A tryptophan on one of the target's loops is the most distinctive residue of this site, and side chains from the nanobody's framework and all three CDRs gather around it. The target is a HicB-like antitoxin domain protein from Photobacterium rosenbergii, and the sequence shown may be just one domain. All structures and binding effects here come from computer modelling, with nothing measured.

Target: MWIITNQFQNSKYTLLKYPIVITVGQNESPHGICFPDFAWCFSAAETIQDIIPKAKMTLQKHVDCMKSSGMKIPPPSKLSCLTDQGQYSNPSTLFALIEVDI

Starting nanobody: QVQLQESGGGLVQAGGSLRLSCAASGTPQWHDHNGWYRQAPGKQREWVAGISMTHFSIYADFVKGRFTISRDNAKNTVFLQMNSLKPEDTAVYYCNRQGFFTKQEEAPWGKGTQVTVSS

This is the structural model for those sequences.
Amino acid sequence: MWIITNQFQNSKYTLLKYPIVITVGQNESPHGICFPDFAWCFSAAETIQDIIPKAKMTLQKHVDCMKSSGMKIPPPSKLSCLTDQGQYSNPSTLFALIEVDI
Amino acid sequence: QVQLQESGGGLVQAGGSLRLSCAASGTPQWHDHNGWYRQAPGKQREWVAGISMTHFSIYADFVKGRFTISRDNAKNTVFLQMNSLKPEDTAVYYCNRQGFFTKQEEAPWGKGTQVTVSS
Repeated sequence: MWIITNQFQNSKYTLLKYPIVITVGQNESPHGICFPDFAWCFSAAETIQDIIPKAKMTLQKHVDCMKSSGMKIPPPSKLSCLTDQGQYSNPSTLFALIEVDI
Repeated sequence: QVQLQESGGGLVQAGGSLRLSCAASGTPQWHDHNGWYRQAPGKQREWVAGISMTHFSIYADFVKGRFTISRDNAKNTVFLQMNSLKPEDTAVYYCNRQGFFTKQEEAPWGKGTQVTVSS
């Protein structure tokens, strides 16, 4: 659920969940992290347990820079829209939702 | 490894239009290029426009609605429609997924495509 809490968020933060696409690394390769809603945003993690923390940190920094540059922030895509494209059907591909302060 | 091919540049009169293309190959579609940069002689490379996999576009202020970025995910291709061209748009145009806000991407730059706008 993507609800802006009423009074508090009008003054400081809106917490939204964005989909990410993960390509699990093979043979000591890092795990790729893609952010479908954001141009020029890509990251990687060394271990599976690092994927979510790294993705959150990367996206939060990217969003903060976009806001400071006066850019509009894209709305989150629904995960079902991404899985329907077929191009994400590779067996090594995983999906997750991460929260970020807008 | 990613291979990017810019095309569509050329010589055009001021007020004219050009459409640039960038095709990516050698990687999964979601790893491809995400936008356009340009570099005029004697100047630093600057970003022009970016587009997300879900078609959210961003533009540099100097575009002022004259350029439109789009992408065809099935063909792994990104386009830049340039209208109302001015002499100051003269530059080599590059596509790249180079991190705009983060410098952790290690994507090589291609040769680009020359755009020359005469007065």

Numbering runs sequentially along each chain and follows no antibody scheme. That tryptophan is target Trp40. Beside it, target Pro36 and Asp37 meet the binder's CDR2, while a helix bearing His62, Cys65 and Met66 meets CDR3. Each round makes one substitution in the parent sequence, meaning the best design so far.

## Round 1: position 100

Glutamine in place of the binder's Phe100 is expected to reduce affinity sharply. The parent's CDR3 phenylalanine rests against target Trp40 and Met71, whereas the variant cannot be placed reliably on the target. A polar amide is probably a poor partner for those two greasy side chains. Phe100 stays.

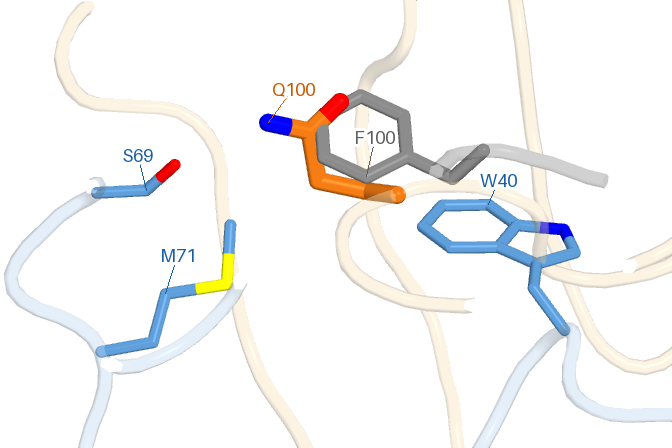
Glutamine in place of Phe100, overlaid on the parent's pose, with the old side chain gray, the new one orange and target Trp40, Ser69 and Met71 blue. Throughout, dashed lines are the polar contacts of just the one model drawn; the text counts only contacts that most of the models share.

## Round 2: position 101

With methionine in place of Phe101, the predicted effect is strongly negative. The binder's ring lies across target His62, Cys65, Met66 and Met71, and without it the model finds no trustworthy binding mode. Methionine is also hydrophobic, so the loss suggests that a broad, rigid shape matters here. The parent is kept.

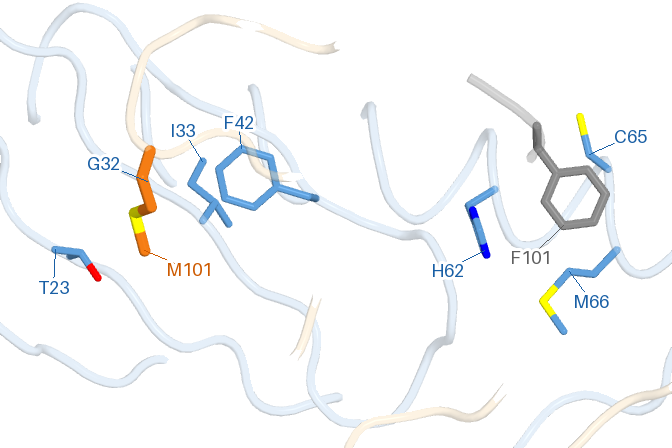
Methionine in place of Phe101, overlaid on the parent's pose, near target Phe42, His62, Cys65 and Met66.

## Round 3: position 99

Arginine in place of Gly99 gives a much poorer predicted binder. This CDR3 glycine only grazes target Trp40, and the variant's placement is uncertain. The long, charged side chain may not fit, or the loop may need a backbone shape that glycine adopts easily. Gly99 is retained.

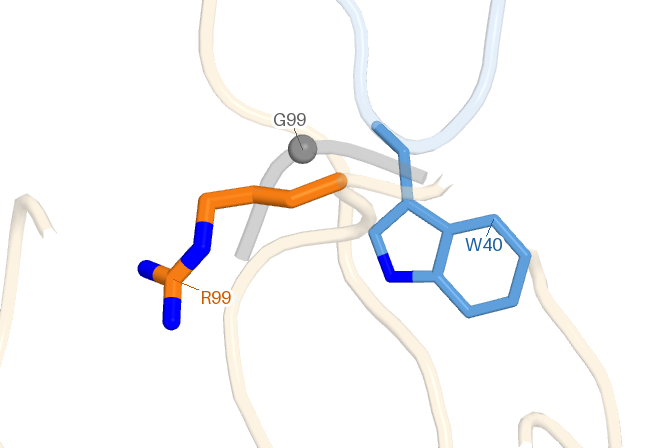
Arginine in place of Gly99, overlaid on the parent's pose, beside target Trp40.

## Round 4: position 54

Phenylalanine in place of Thr54 is predicted to be highly deleterious. The CDR2 threonine sits against target Pro36 and hydrogen-bonds to its backbone and to target Asp37. No dependable complex emerges for the variant. Phenylalanine has no hydroxyl to offer, and its bulk could also disturb the main-chain hydrogen bond with Pro36. Thr54 stays.

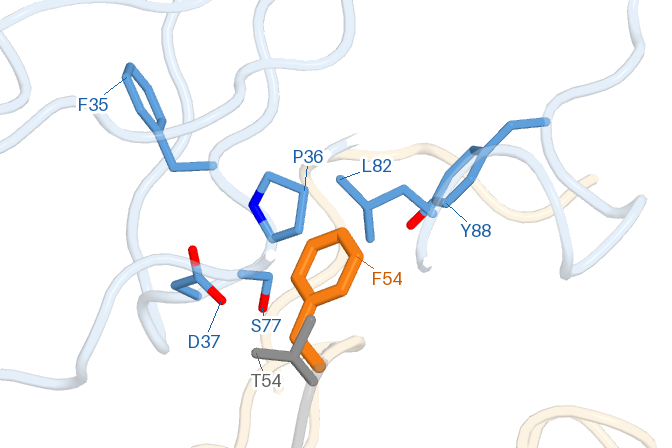
Phenylalanine in place of Thr54, overlaid on the parent's pose, near target Pro36, Asp37, Ser77 and Tyr88.

## Round 5: position 101

Serine in place of Phe101 is expected to reduce affinity greatly. Where the binder's ring covers target His62, Cys65, Met66 and Met71, serine makes no lasting contact. It is presumably too short and too polar for this largely nonpolar patch, and the substitution is dropped.

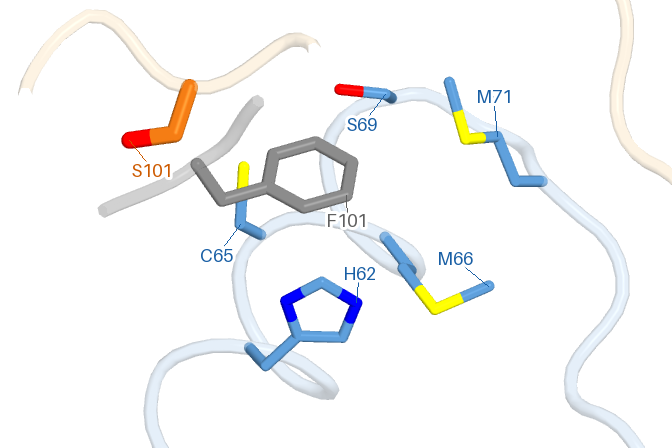
Serine in place of Phe101, with target His62, Cys65, Met66 and Met71.

## Round 6: position 50

Alanine in place of Gly50 has a strongly negative predicted effect. The glycine, at the start of CDR2, just brushes target Ala39 and Trp40, and adding a single methyl group leaves the model unsure how the proteins meet. Glycine's likely contribution is the room it leaves for the target's loop. The parent stands.

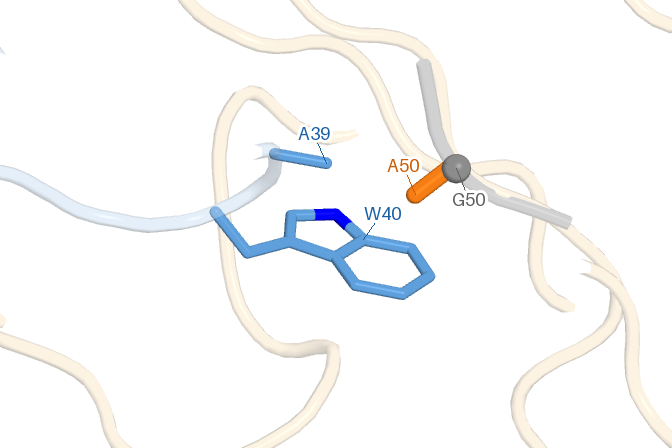
Alanine in place of Gly50, overlaid on the parent's pose, beside target Ala39 and Trp40.

## Round 7: position 101

Valine in place of Phe101 makes a poorer predicted binder, though the loss is smaller than with methionine or serine. Valine still touches target His62 and Cys65 but no longer reaches Met66 or Met71. A compact hydrophobic group seems to do part of the ring's job. The contacts do not explain why the longer methionine fares worse. Phe101 remains.

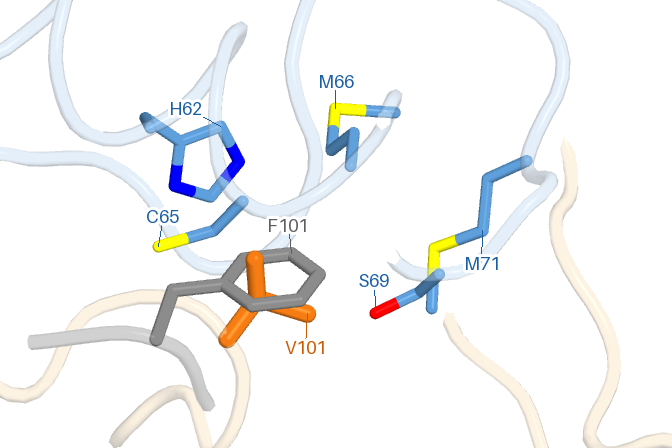
Valine in place of Phe101, with target His62, Cys65, Met66 and Met71.

## Round 8: position 56

Lysine in place of Phe56 is expected to enhance affinity. The CDR2 phenylalanine lies along target Lys72, Ile73, Pro74 and Pro75. Lysine gives up the first two but keeps both prolines, and it adds a salt bridge to target Asp37 and a hydrogen bond to target Ser77. Nearby, binder Ile58 gains contact with target Ala39.

The likely advantage is that lysine suits a mixed surface: its hydrocarbon stem can lie against the prolines while its charged tip reaches polar partners that a phenyl ring cannot satisfy. This variant becomes the parent sequence.

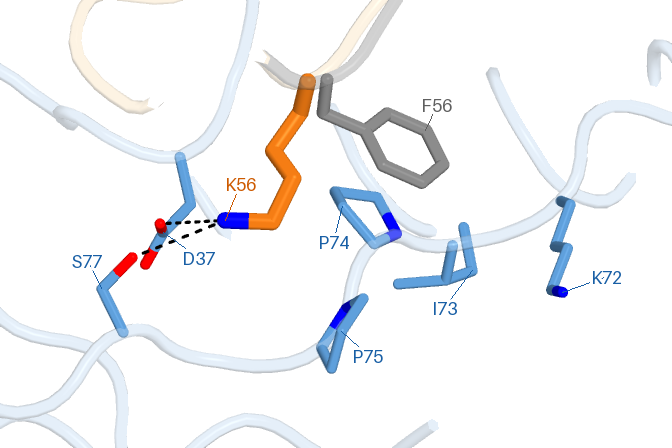
Lysine in place of Phe56, with target Asp37, Lys72, Ile73, Pro74, Pro75 and Ser77.

## Round 9: position 52

For lysine in place of Ser52, the predicted effect is large and negative. The small CDR2 serine hydrogen-bonds to the backbone of target Pro36 and nestles against Asp37 and Phe38. The variant has no reliable docked arrangement. Although the acidic Asp37 is close, there is probably too little space for a long side chain. Ser52 stays.

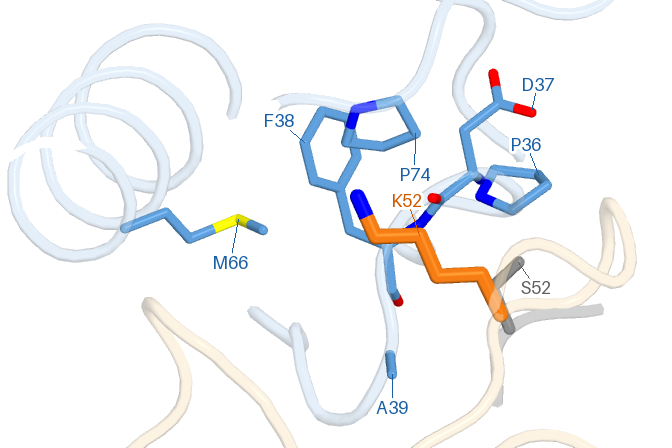
Lysine in place of Ser52, overlaid on the parent's pose, near target Pro36, Asp37 and Phe38.

## Round 10: position 51

Valine in place of Ile51 is predicted to be neutral. Either binder residue makes only glancing contact with target Ala39, so trimming one carbon changes little at the interface. With no clear gain, the parent keeps isoleucine.

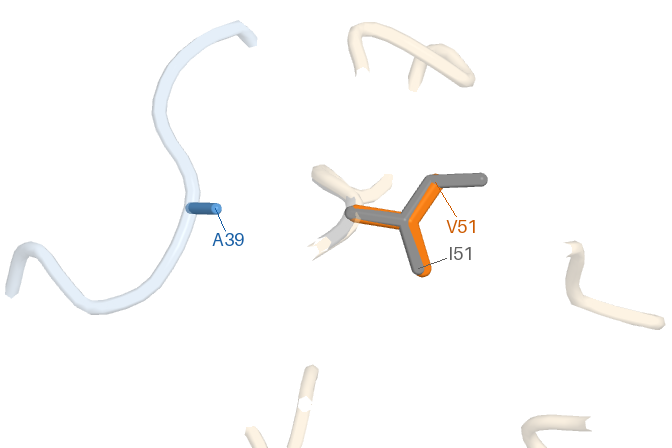
Valine in place of Ile51, beside target Ala39.

## Round 11: position 50

Arginine in place of Gly50 yields a far poorer predicted binder. Glycine's light touch on target Ala39 and Trp40 gives way to a complex the model cannot resolve. Since alanine also does badly, crowding is a simpler explanation than charge. Gly50 is kept.

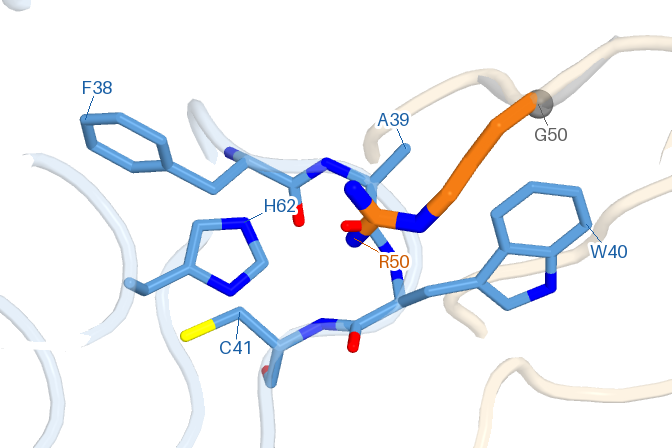
Arginine in place of Gly50, overlaid on the parent's pose, near target Phe38, Ala39, Trp40 and His62.

## Round 12: position 35

Arginine in place of Gly35 is expected to reduce affinity severely. This glycine, at the end of CDR1, scarcely meets target Trp40, but binder Asn34 and Tyr37 on either side both press against that ring. The variant's position on the target is uncertain, plausibly because arginine fills space the tryptophan needs. The parent is unchanged.

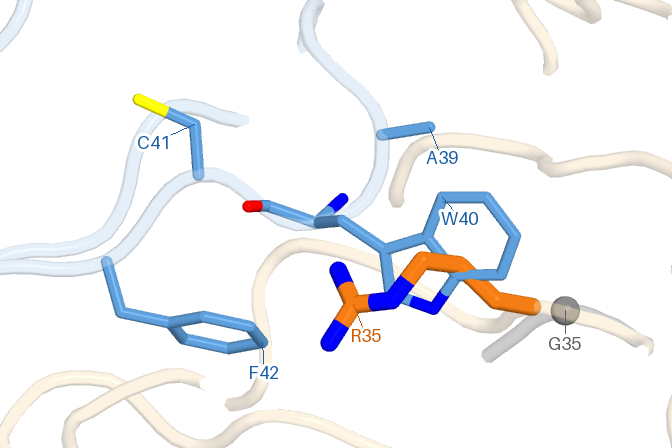
Arginine in place of Gly35, overlaid on the parent's pose, near target Ala39, Trp40, Cys41 and Phe42.

## Round 13: position 52

Phenylalanine in place of Ser52 is predicted to be very deleterious. It removes the hydroxyl from a residue that hydrogen-bonds to the backbone of target Pro36 and fits against Asp37 and Phe38, and no convincing complex results. Both a charged and an aromatic replacement do badly, which points to a need for small size, the hydroxyl, or both. Ser52 remains.

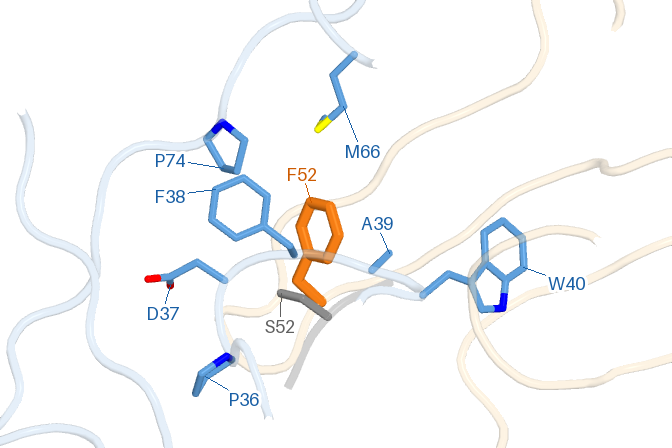
Phenylalanine in place of Ser52, overlaid on the parent's pose, near target Pro36, Asp37, Phe38 and Trp40.

## Round 14: position 100

Isoleucine in place of Phe100 gives a better predicted binder. In the current parent, phenylalanine touches target Trp40 and Met71 and shares a main-chain hydrogen bond with Trp40. Isoleucine keeps only the nonpolar contact with Trp40. Elsewhere, the backbone of binder Gln98 gains a hydrogen bond to Trp40, and binder Trp30 loses contact with target Thr23.

The lost contacts alone would not suggest a gain. Perhaps the compact, branched side chain lets CDR3 settle more favorably around the tryptophan while staying hydrophobic, as glutamine does not. Ile100 joins Lys56 in the parent sequence.

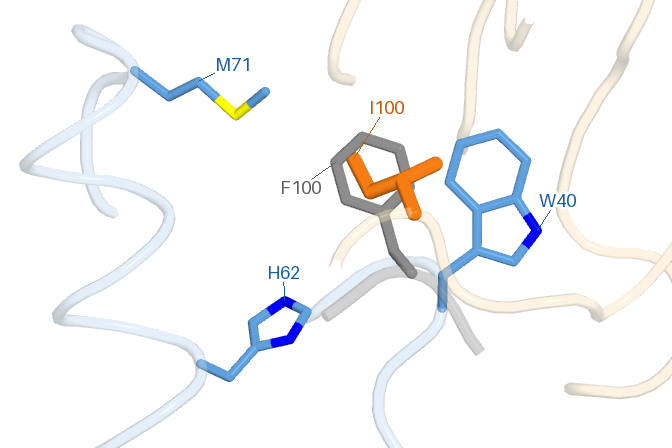
Isoleucine in place of Phe100, with target Trp40, His62 and Met71.

## Round 15: position 35

With methionine in place of Gly35, the predicted effect is heavily negative. Glycine sits at the fringe of target Trp40, and the variant cannot be docked with any certainty. Methionine is flexible and uncharged yet fares badly like arginine, so bulk is the likely problem. Gly35 stays.

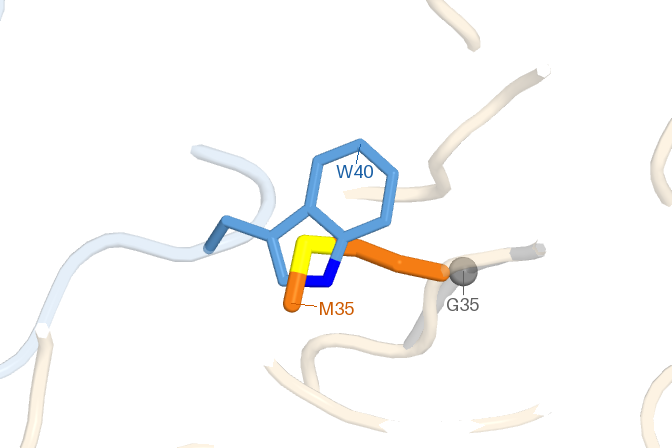
Methionine in place of Gly35, overlaid on the parent's pose, beside target Trp40.

## Round 16: position 100

Methionine in place of Ile100 is expected to reduce affinity. Both side chains lean on target Trp40, but the backbone hydrogen bond from binder Gln98 to Trp40 disappears, while binder His33 picks up contact with target Pro36. This fits the idea that isoleucine's branching helps shape the loop in a way that hydrophobicity alone does not. Ile100 is retained.

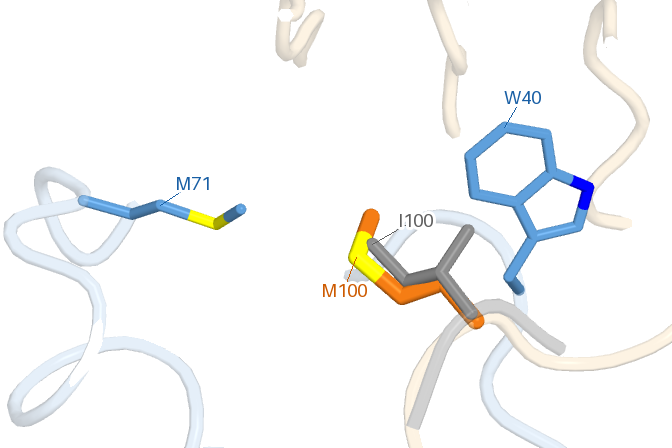
Methionine in place of Ile100, with target Trp40 and Met71.

## Round 17: position 53

Arginine in place of Met53 is predicted to be strongly deleterious. The CDR2 methionine lies against target Pro36 and Tyr88 and forms a main-chain hydrogen bond with Pro36. The variant's binding mode is unresolved. Arginine could make the same backbone bond in principle, so the trouble probably comes from putting a large charged group on a nonpolar surface. Met53 stays.

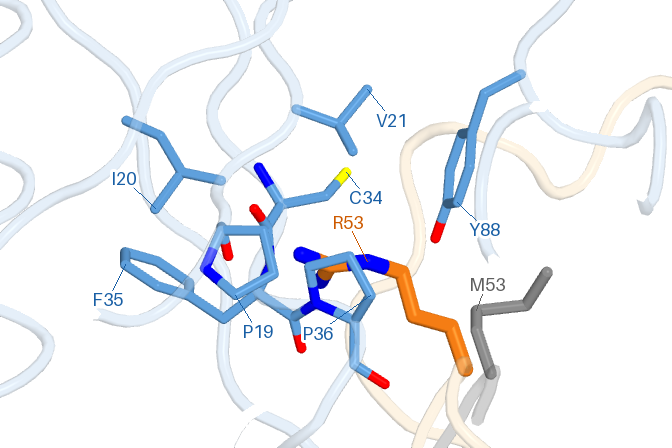
Arginine in place of Met53, overlaid on the parent's pose, near target Cys34, Phe35, Pro36 and Tyr88.

## Round 18: position 101

Serine in place of Phe101, now alongside Lys56 and Ile100, again makes a much poorer predicted binder. Serine keeps none of the ring's contacts with target His62, Cys65, Met66 and Met71, and the damage spreads. Binder Ile58 leaves target Met71, Ile100 leaves Trp40, and Asn96 loses its backbone hydrogen bond to Trp40, with only a new contact between binder His33 and target Ala39 in return. Phe101 appears to steady the wider interface, and it is kept.

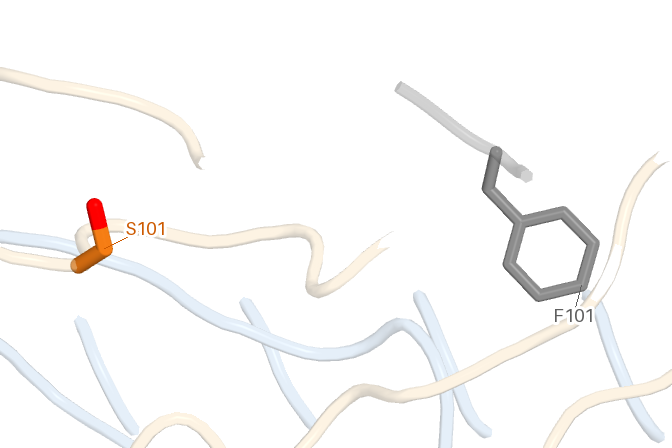
Serine in place of Phe101, with the parent laid onto the variant's pose and no target residue near enough to draw.

## What this target wants

The best design overall carries lysine in place of Phe56 and isoleucine in place of Phe100. It is a far better predicted binder than the starting nanobody, and its interface is modelled with confidence.

Final nanobody: QVQLQESGGGLVQAGGSLRLSCAASGTPQWHDHNGWYRQAPGKQREWVAGISMTHKSIYADFVKGRFTISRDNAKNTVFLQMNSLKPEDTAVYYCNRQGIFTKQEEAPWGKGTQVTVSS

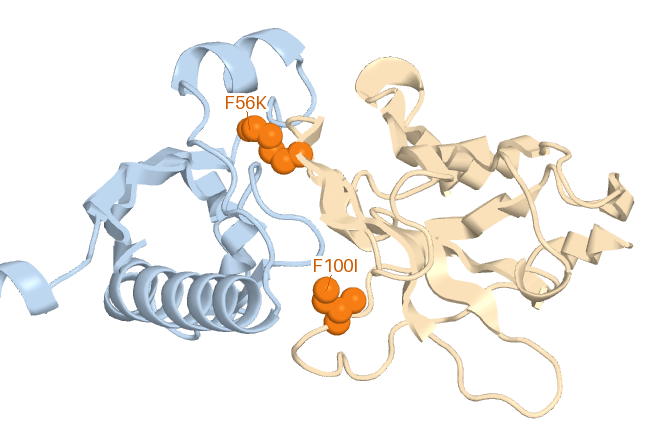
The whole final complex, with the target pale blue, the binder pale orange and the substituted side chains, Lys56 and Ile100, as orange spheres.

The predictions favor a close-fitting cradle for target Trp40. Binder Asn34, Tyr37, Trp47, Ile58 and Ile100 line it, and the backbones of Asn96 and Gln98 supply hydrogen bonds. Of these positions only 100 is varied here, and a branched hydrophobic side chain does best. The neighboring glycines at 35, 50 and 99 are best left alone, even though they make hardly any contact.

Against target His62, Cys65, Met66 and Met71, the predictions favor a broad aromatic ring at binder position 101, with phenylalanine ahead of every alternative tried. Along target Pro36 and Asp37, they favor small hydroxyl-bearing residues at 52 and 54, nonpolar methionine at 53, and lysine at 56, where it can pair with Asp37 while lying against Pro74 and Pro75. Position 51 accepts isoleucine or valine about equally.

The changes to avoid, on these predictions, are added bulk at the glycines or at 52 and 54, polar residues at 100 and 101, and flexible methionine as a stand-in at either of those two. Positive charge is favored only at 56, where it has an acidic partner and, apparently, room to reach it.